# Nanobody candidates against the RapZ C-terminal domain-containing protein from Lentzea

The target was the RapZ C-terminal domain-containing protein from the bacterium Lentzea, and the sequence used may be one domain of it. RapZ itself is best known from Escherichia coli, as an RNA-binding adapter protein.

Target sequence: MKNTVLYRLISFSYLHNQPPEADLLFDVRRTMHEPPVFAGDLAGVDGRDHEVQQAVMAHPTAEAVVHLGTVFADTMSFQDKSCVIAIGCSHGRHRSVALVERLASELARFGLPTDVRHMRLELLENPPAGGGVG

The site lay mostly on helices, with residues Glu63, Ala64, His67, Thr70, Val71, Asp74, Thr75, Ser77, Phe78, Glu106, Arg109 and Phe110, and ran into a loop at Gly111 and Leu112. It mixed greasy surface (Val71, Phe78, Phe110, Leu112) with acidic groups (Glu63, Asp74, Glu106) and one strong positive charge, Arg109.

The binder was a nanobody of 122 residues, numbered here sequentially along the chain. Its three binding loops are called CDR1, CDR2 and CDR3.

Starting design: QVQLVESGGGVVQAGGSLRLSCAASGSLSPHRAMAWYRQAPGNVRRLVAAIRSGNGITNYEDSVRGRFTISRDNAENTVSLQMNSLKPEDTAIYYCNVYQLDLSRIGPIESWGQGTQVTVSS

Co-folded model of the target and the binder:
Amino acid sequence: MKNTVLYRLISFSYLHNQPPEADLLFDVRRTMHEPPVFAGDLAGVDGRDHEVQQAVMAHPTAEAVVHLGTVFADTMSFQDKSCVIAIGCSHGRHRSVALVERLASELARFGLPTDVRHMRLELLENPPAGGGVG
Amino acid sequence: QVQLVESGGGVVQAGGSLRLSCAASGSLSPHRAMAWYRQAPGNVRRLVAAIRSGNGITNYEDSVRGRFTISRDNAENTVSLQMNSLKPEDTAIYYCNVYQLDLSRIGPIESWGQGTQVTVSS
């Protein structure tokens, strides 16, 4: 029964996706600069990687985003309602993905089941059909 | 601050049962989950089962679903783990955990028990 309410968490790219409809949306482009390591040693991985997550979570804004998302989901759960929380950054590969992963981990530890989508990563892994007009 | 006192660990034959108990005291938020985690030698600590305050939503690791049952007392200060049909791979240190929000601060408040050993012999 109702133990199946899922909290939907979406990461996206402001450069490559249309921002999704969400009940709560965090735009971290201005408030969290991209660490230089994402152009260097971590350029070949995305925010599902633990080192990327550690680098992102070192920023104090990251803790605030995860906390506020958790408070919102908790509040919705006492009303027996699901919600959609979206987090966007410029490229949609590191910051927003890492934040969604950490928020999902936080909610799981807090006993709230989640459904995760990484919109930019979906495009990279399943690119649209080729340029054929048909 | 939250204090956690675990009990109920021990040695048991495969197929047997144990019941773990964890009593929490201190500043408990209604915005919390109480949980059991376990850590086998050489492995990371992993969630076994959790139960939310209030609505009682439960969450179980797949390998224990149907064999373990997490429950709480009416005051929600004590959580128990009934472990049935135990297997040698259930051998681990089991830790009680409280994970809670204080809405007046940023960041969760997490507390751990000291752990209780469960050993399942074949």
């Amino acid at each position: 029964m109702k133990n199946t309410v899922l909290y939907r968490l979406i990461s996206f790219s402001y450069l490559h996706n249309q921002p999704p409809e969400a009940d709560l949306l965090f735009d971290v482009r201005r408030t969290m600069h991209e660490p230089p390591v994402f152009a260097g040693d971590l350029a070949g991985v995305d925010g599902r990687d633990h080192e990327v997550q550690q680098a992102v979570m070192a920023h104090p804004t990251a803790e605030a985003v995860v906390h506020l998302g958790t408070v919102f989901a908790d509040t919705m759960s006492f009303q027996d309602k699901s919600c959609v929380i979206a987090i966007g950054c410029s490229h949609g590969r590191h910051r927003s993905v890492a934040l969604v992963e950490r928020l999902a981990s936080e909610l799981a530890r807090f006993g709230l089941p989640t459904d995760v989508r990484h919109m930019r990563l979906e495009l990279l892994e399943n690119p649209p059909a080729g340029g054929g007009v048909g | 601050q939250v204090q956690l006192v675990e009990s109920g660990g021990g040695v048991v034959q495969a197929g047997g049962s144990l019941r773990l108990s964890c009593a929490a005291s201190g500043s408990l938020s209604p915005h919390r989950a109480m949980a059991w985690y376990r850590q086998a030698p050489g492995n990371v600590r992993r969630l076994v089962a959790a139960i939310r305050s209030g609505n009682g939503i439960t969450n179980y690791e797949d390998s224990v679903r149907g064999r373990f049952t997490i429950s709480r007392d009416n005051a929600e200060n004590t959580v128990s783990l009934q472990m049935n049909s135990l297997k040698p791979e259930d051998t681990a240190i089991y830790y009680c955990n409280v994970y809670q929000l204080d809405l007046s601060r940023i960041g969760p408040i997490e507390s751990w028990g000291q752990g209780t050993q469960v050993t399942v012999s074949s």

All structures and all outcomes below were computed, not measured, so each binding effect is a prediction. Each candidate was compared with the current lead, meaning the best design up to that point.

## 1. I106L

Ile106 sat in CDR3, where its side chain packed against the target's Glu63 and His67. The substitution swapped one branched, greasy side chain for another of the same size.

The predicted effect was neutral, and the starting design remained the current lead. Leu106 rested on the same two target residues. The likely reason is that size and greasiness were both preserved.

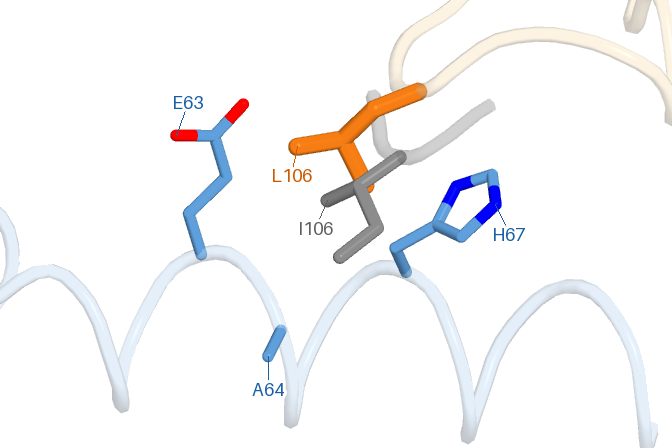
Close-up of I106L, with the old side chain in gray, the new one in orange and the target's Glu63, Ala64 and His67 in blue. Here and below, any dashes link polar atoms that lie close in one sampled model; some don't hold up in repeat predictions, and the text doesn't count them.

## 2. P30I/D102E

This candidate carried two substitutions. Pro30, in CDR1, made only marginal contact with the target's Phe78. Asp102, in CDR3, had no steady contact with the target.

The modelled interaction got stronger, and P30I/D102E became the current lead. The direct changes were small: Ile30 still only grazed Phe78, and Glu102 came just within reach of His67. Elsewhere, the binder's Leu47 now packed on the target's Ala108 and its Asn59 on Gly111, while the hydrogen bond from the backbone of Gly107 to His67 was lost. These contacts do not clearly explain the gain, and it cannot be assigned to either substitution.

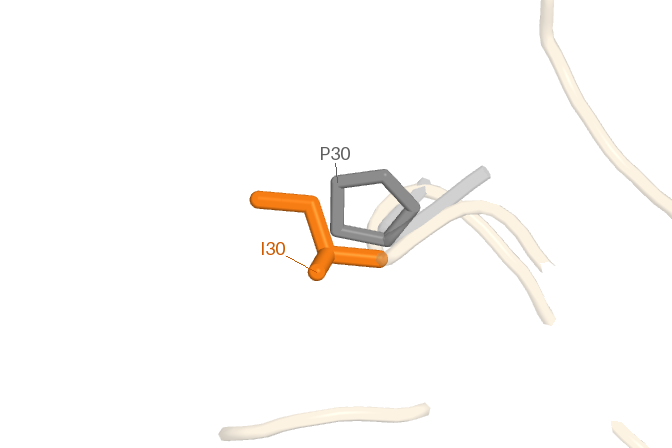
Close-up of P30I, where no target residue is close enough to be drawn.

## 3. I106A

Position 106 was tried again, this time with a much smaller side chain. In the current lead, Ile106 packed on the target's Glu63, Ala64 and His67.

The substitution was expected to hurt binding, so the lead stayed as it was. Ala106 kept only a slight contact with His67. Lost greasy bulk is the probable cause, which also fits the neutral result for leucine, a side chain as large as isoleucine.

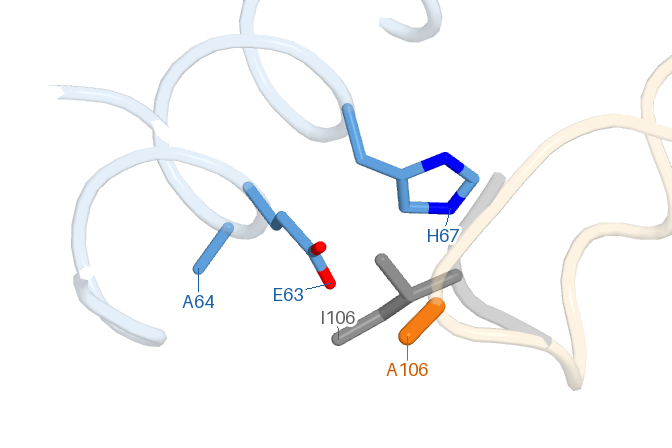
Close-up of I106A, with the target's Glu63, Ala64 and His67.

## 4. Y99F/G107N

Two CDR3 residues changed together. Tyr99 made a hydrogen bond to the target's Glu106 and packed on Glu106, Arg109 and Phe110. Gly107 lay at the edge of His67, touching it only lightly.

By the model, this candidate was less likely to bind, and it was not carried forward. Phe99 retained all the packing but lost the hydrogen bond to Glu106. Asn107 made just a marginal contact with Glu63. The backbone of Ile106 gained a hydrogen bond to His67, while Leu47 no longer packed on Ala108. The missing polar group at position 99 may have contributed, but the pair alone could not show which substitution did the harm.

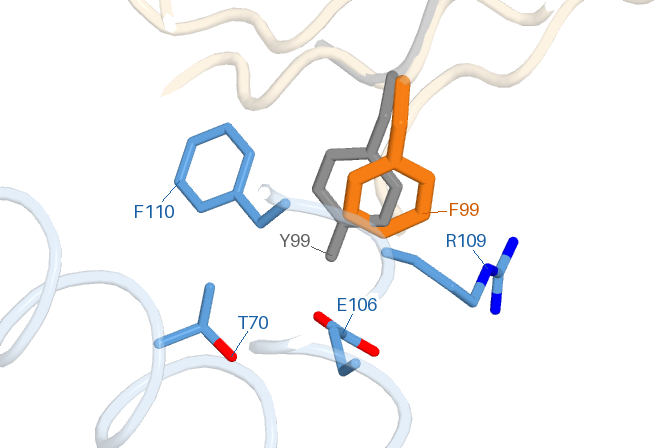
Close-up of Y99F, with the target's Thr70, Glu106, Arg109 and Phe110.

## 5. N55M

Asn55, in CDR2, used its side chain to hydrogen-bond to the backbone of the target's Ser77. Methionine is of broadly similar length, but greasy and unable to replace that bond.

The predicted effect was strongly negative, and the lead did not change. Met55 could not be placed reliably in the model, so its contacts remain uncertain. Loss of a polar partner for Ser77 is a plausible reason.

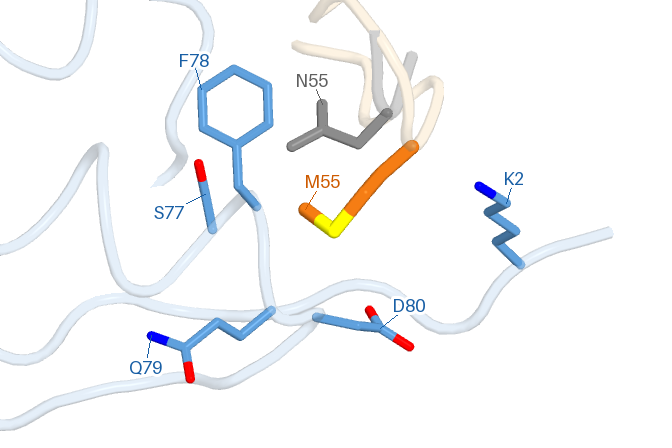
Close-up of N55M, with the target's Lys2, Ser77, Phe78, Gln79 and Asp80.

## 6. A33V

Ala33, in CDR1, packed on the target's Phe110. Valine added a little greasy bulk at the same spot.

The substitution was expected to help, and A33V was added to the current lead. Val33 still packed on Phe110. Around it, Ile30 now packed on Phe78, His31 on Val71 and Leu101 on His67, while Leu47 lost Ala108, Asn59 lost Gly111 and Leu101 lost Asp74. A larger greasy side chain probably suited the aromatic surface of Phe110 better.

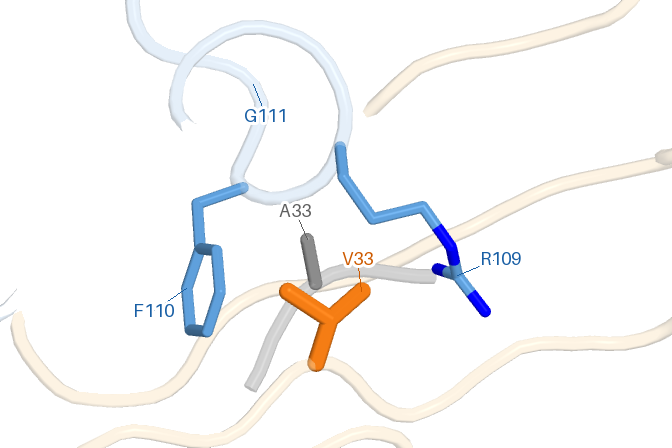
Close-up of A33V, with the target's Arg109, Phe110 and Gly111.

## 7. I57G

Ile57, in CDR2, had no steady contact with the target. Glycine removed its side chain entirely.

No real difference was predicted, and the lead was kept. Gly57 also made no steady contact. Nearby, the binder's Arg52 gave up its salt bridge with Asp74 and its hydrogen bond to Ser77, and bonded instead to the backbone of Gly111; Asn55 gained a hydrogen bond to Asp80. The neutral result may simply reflect that Ile57 had little contact to lose.

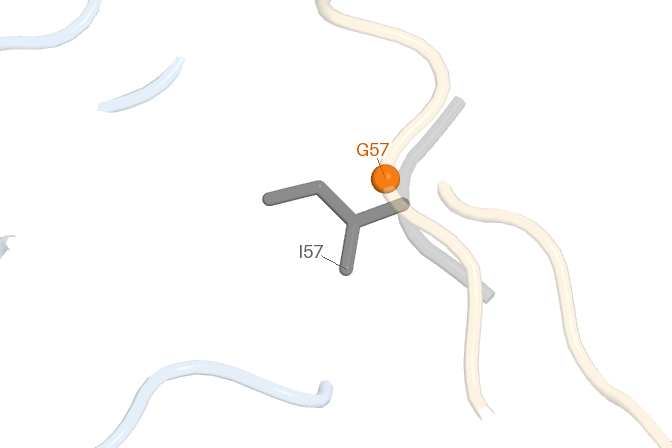
Close-up of I57G, where no target residue is close enough to be drawn.

## 8. R52H

Arg52, in CDR2, formed a salt bridge with the target's Asp74, hydrogen-bonded to Ser77 and packed on Phe110 and Leu112. Histidine is shorter and carries a weaker, often absent, positive charge.

The modelled interaction was about as strong as before, so the lead was unchanged. His52 hydrogen-bonded to Asp74 and packed on Asp74 and Phe110, and Asn55 picked up a hydrogen bond to Ser77. A polar group facing Asp74 seemed able to stand in for the full charge.

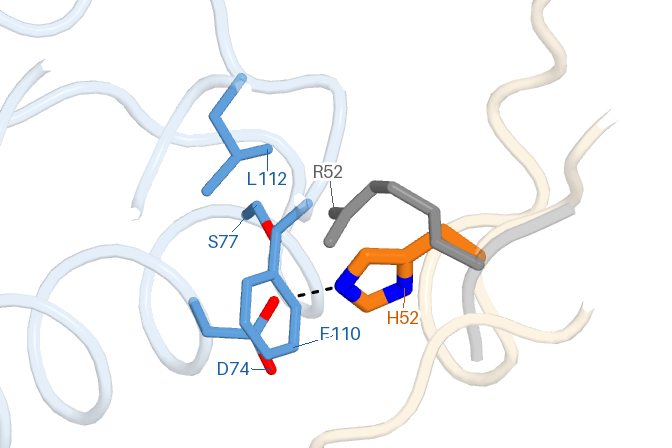
Close-up of R52H, with the target's Asp74, Ser77, Phe110 and Leu112.

## 9. H31R

His31, in CDR1, packed on the target's Val71, Thr75 and Phe78 and hydrogen-bonded to Asp74. Arginine offered a longer side chain with a full positive charge.

The model rated this candidate less likely to bind, and it was set aside. Arg31 did form a salt bridge with Asp74 and a hydrogen bond to Thr75, but its packing on Val71 and Phe78 was gone. Ile30 also lost Phe78, and Leu101 lost Val71, although Arg52 now packed on Phe78. The added charge probably did not repay the lost greasy contact.

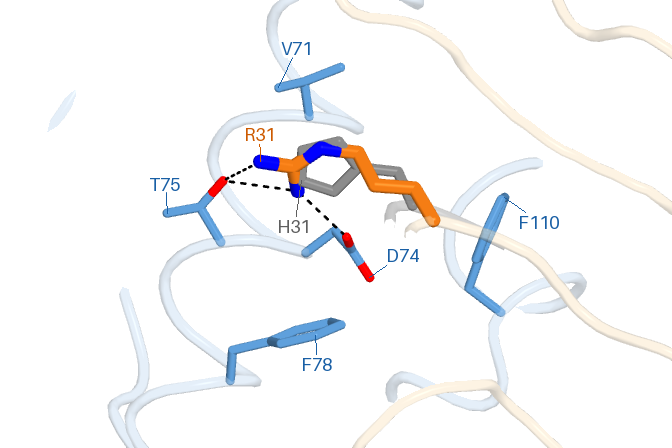
Close-up of H31R, with the target's Val71, Asp74, Thr75, Phe78 and Phe110.

## 10. G54K/Y99F

Y99F returned, now paired with a CDR2 substitution. Gly54 made only slight contact with the target's Phe78, while Tyr99 still had its hydrogen bond to Glu106 and its packing on Glu106, Arg109 and Phe110.

The predicted effect was negative, and the lead stood. Lys54 packed on Phe78, a new contact, and Phe99 kept its packing without the hydrogen bond. The lost bond to Glu106 is again a reasonable suspect, though this pair did not separate the two contributions.

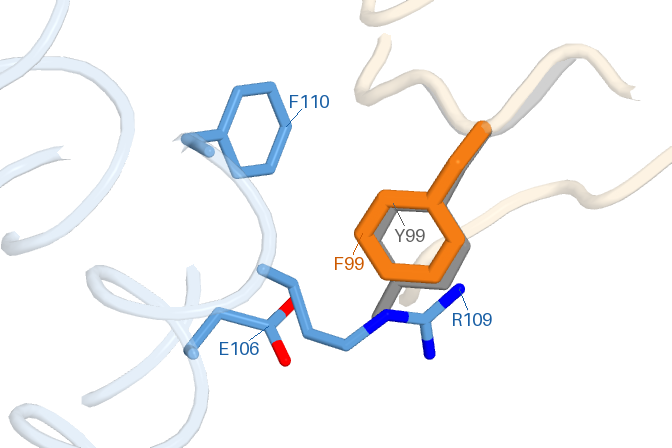
Close-up of Y99F, with the target's Glu106, Arg109 and Phe110.

## 11. Y99R

Here Tyr99, with the same contacts, was replaced by arginine, which could pair with Glu106 through charge but brought no aromatic ring.

The modelled interaction became much weaker, and the substitution was dropped. Arg99 formed a salt bridge with Glu106 and packed on Arg109 and Phe110, yet it also placed a positive charge close to Arg109. Repulsion between these like charges probably offset the new pairing.

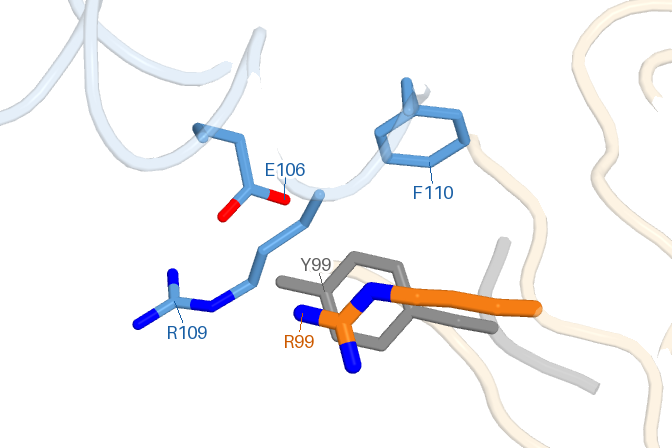
Close-up of Y99R, with the target's Glu106, Arg109 and Phe110.

## 12. V33H

Val33, carried in the current lead, packed on the target's Phe110. Histidine was larger and polar.

This substitution was expected to hurt, so Val33 was retained. His33 still packed on Phe110 and even gained a hydrogen bond to the backbone of Arg109. The contacts alone do not explain the loss; one possibility is that a polar side chain was less at home than a greasy one beside Phe110.

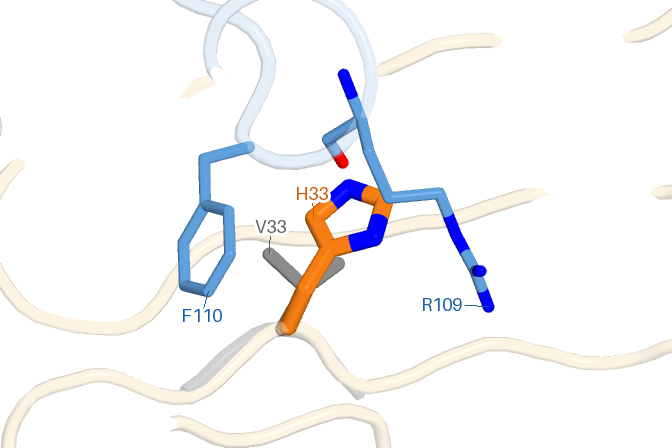
Close-up of V33H, with the target's Arg109 and Phe110.

## 13. Y99F

This time Y99F was tested alone. Tyr99 again supplied the hydrogen bond to the target's Glu106 and packed on Glu106, Arg109 and Phe110.

By the model, the candidate was far less likely to bind, and the lead was unaltered. Phe99 preserved the packing on all three residues, but not the hydrogen bond; Asn55 gained one to Asp80. Since the ring contacts survived, the lost bond to Glu106 is the likeliest cause. The result also showed that Y99F was harmful in this lead without any partner.

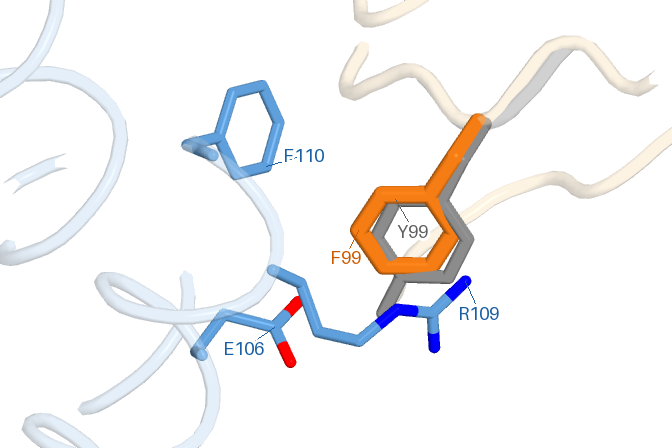
Close-up of Y99F, with the target's Glu106, Arg109 and Phe110.

## 14. R52N

Position 52 was revisited. Arg52 held its salt bridge with the target's Asp74, its hydrogen bond to Ser77 and its packing on Phe110 and Leu112. Asparagine was much shorter, uncharged and still polar.

The predicted effect was positive, and R52N joined the current lead. Asn52 hydrogen-bonded to Asp74 and to the backbone of Phe110. Asn55 now hydrogen-bonded to Ser77 and packed on it, and Ile57 packed on Gly111. A compact polar side chain apparently served Asp74 well enough while its neighbours made more contact, although histidine at this position had brought no gain.

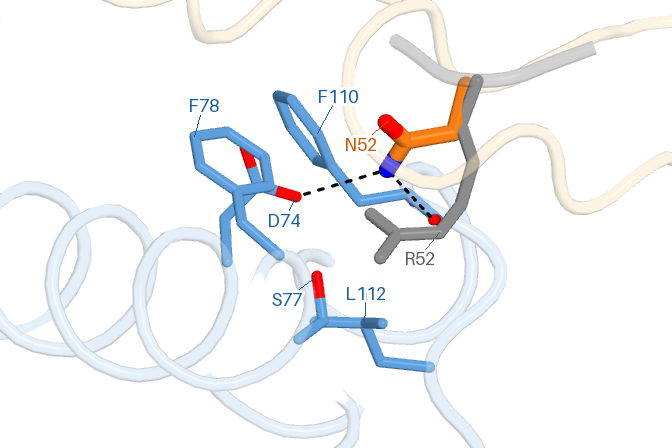
Close-up of R52N, with the target's Asp74, Ser77, Phe78, Phe110 and Leu112.

## 15. E110D

Glu110, in CDR3, formed a salt bridge with the target's Arg109. Aspartate kept the negative charge on a shorter side chain.

The model saw little to choose between the two, and the lead kept Glu110. Asp110 only brushed against Arg109, probably because it was too short to hold the salt bridge. That pairing therefore seemed to add little to the predicted binding.

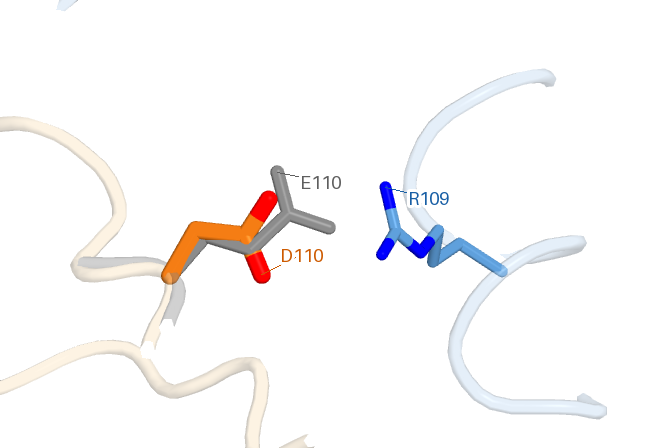
Close-up of E110D, with the target's Arg109.

## Final design

The overall best was the candidate from section 14, which carried P30I, A33V, R52N and D102E. It was predicted to bind far better than the starting design, and its modelled interface was confident.

Final design: QVQLVESGGGVVQAGGSLRLSCAASGSLSIHRVMAWYRQAPGNVRRLVAAINSGNGITNYEDSVRGRFTISRDNAENTVSLQMNSLKPEDTAIYYCNVYQLELSRIGPIESWGQGTQVTVSS

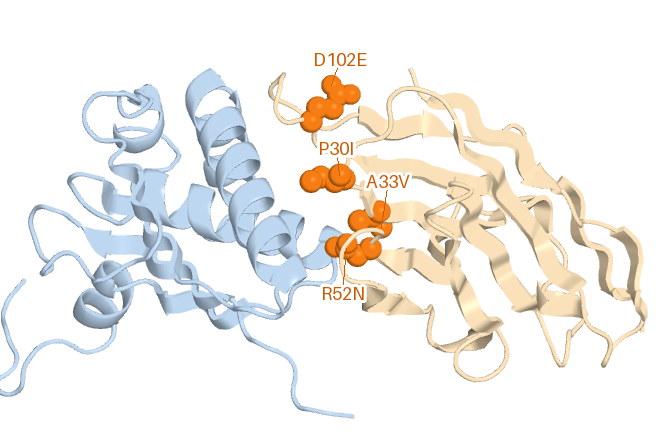
The whole final complex, with the target in pale blue, the binder in pale orange and the side chains that differ from the start as orange spheres.

## What this target wants from a binder

The predictions favoured tyrosine at position 99 above all: an aromatic ring against Arg109 and Phe110, with a polar group to hydrogen-bond to Glu106. Phenylalanine lacked the bond and arginine the ring, and both were predicted to be far worse when tested alone.

Greasy side chains were favoured at two places. Position 33 did best with valine against Phe110, ahead of alanine and histidine. Position 106 needed the bulk of isoleucine or leucine beside Glu63 and His67, and alanine was too small.

Around Asp74 and Ser77, polar side chains worked better than extra charge. Asparagine was preferred at 52, where arginine and histidine ranked level, and the one greasy replacement for Asn55 was strongly disfavoured. His31 combined a hydrogen bond to Asp74 with packing on Val71 and Phe78, which arginine could not match.

Some positions were more forgiving. Shortening Glu110 cost little despite the lost salt bridge to Arg109, and Ile57 could be trimmed to glycine without a clear penalty, though that was tested before R52N brought it into contact with Gly111. The shares of P30I and D102E in their joint gain remain unknown, as do the separate effects of G107N and G54K. On these predictions, the things to avoid were positive charge near Arg109, loss of the bond to Glu106, and charge gained at the expense of greasy contact.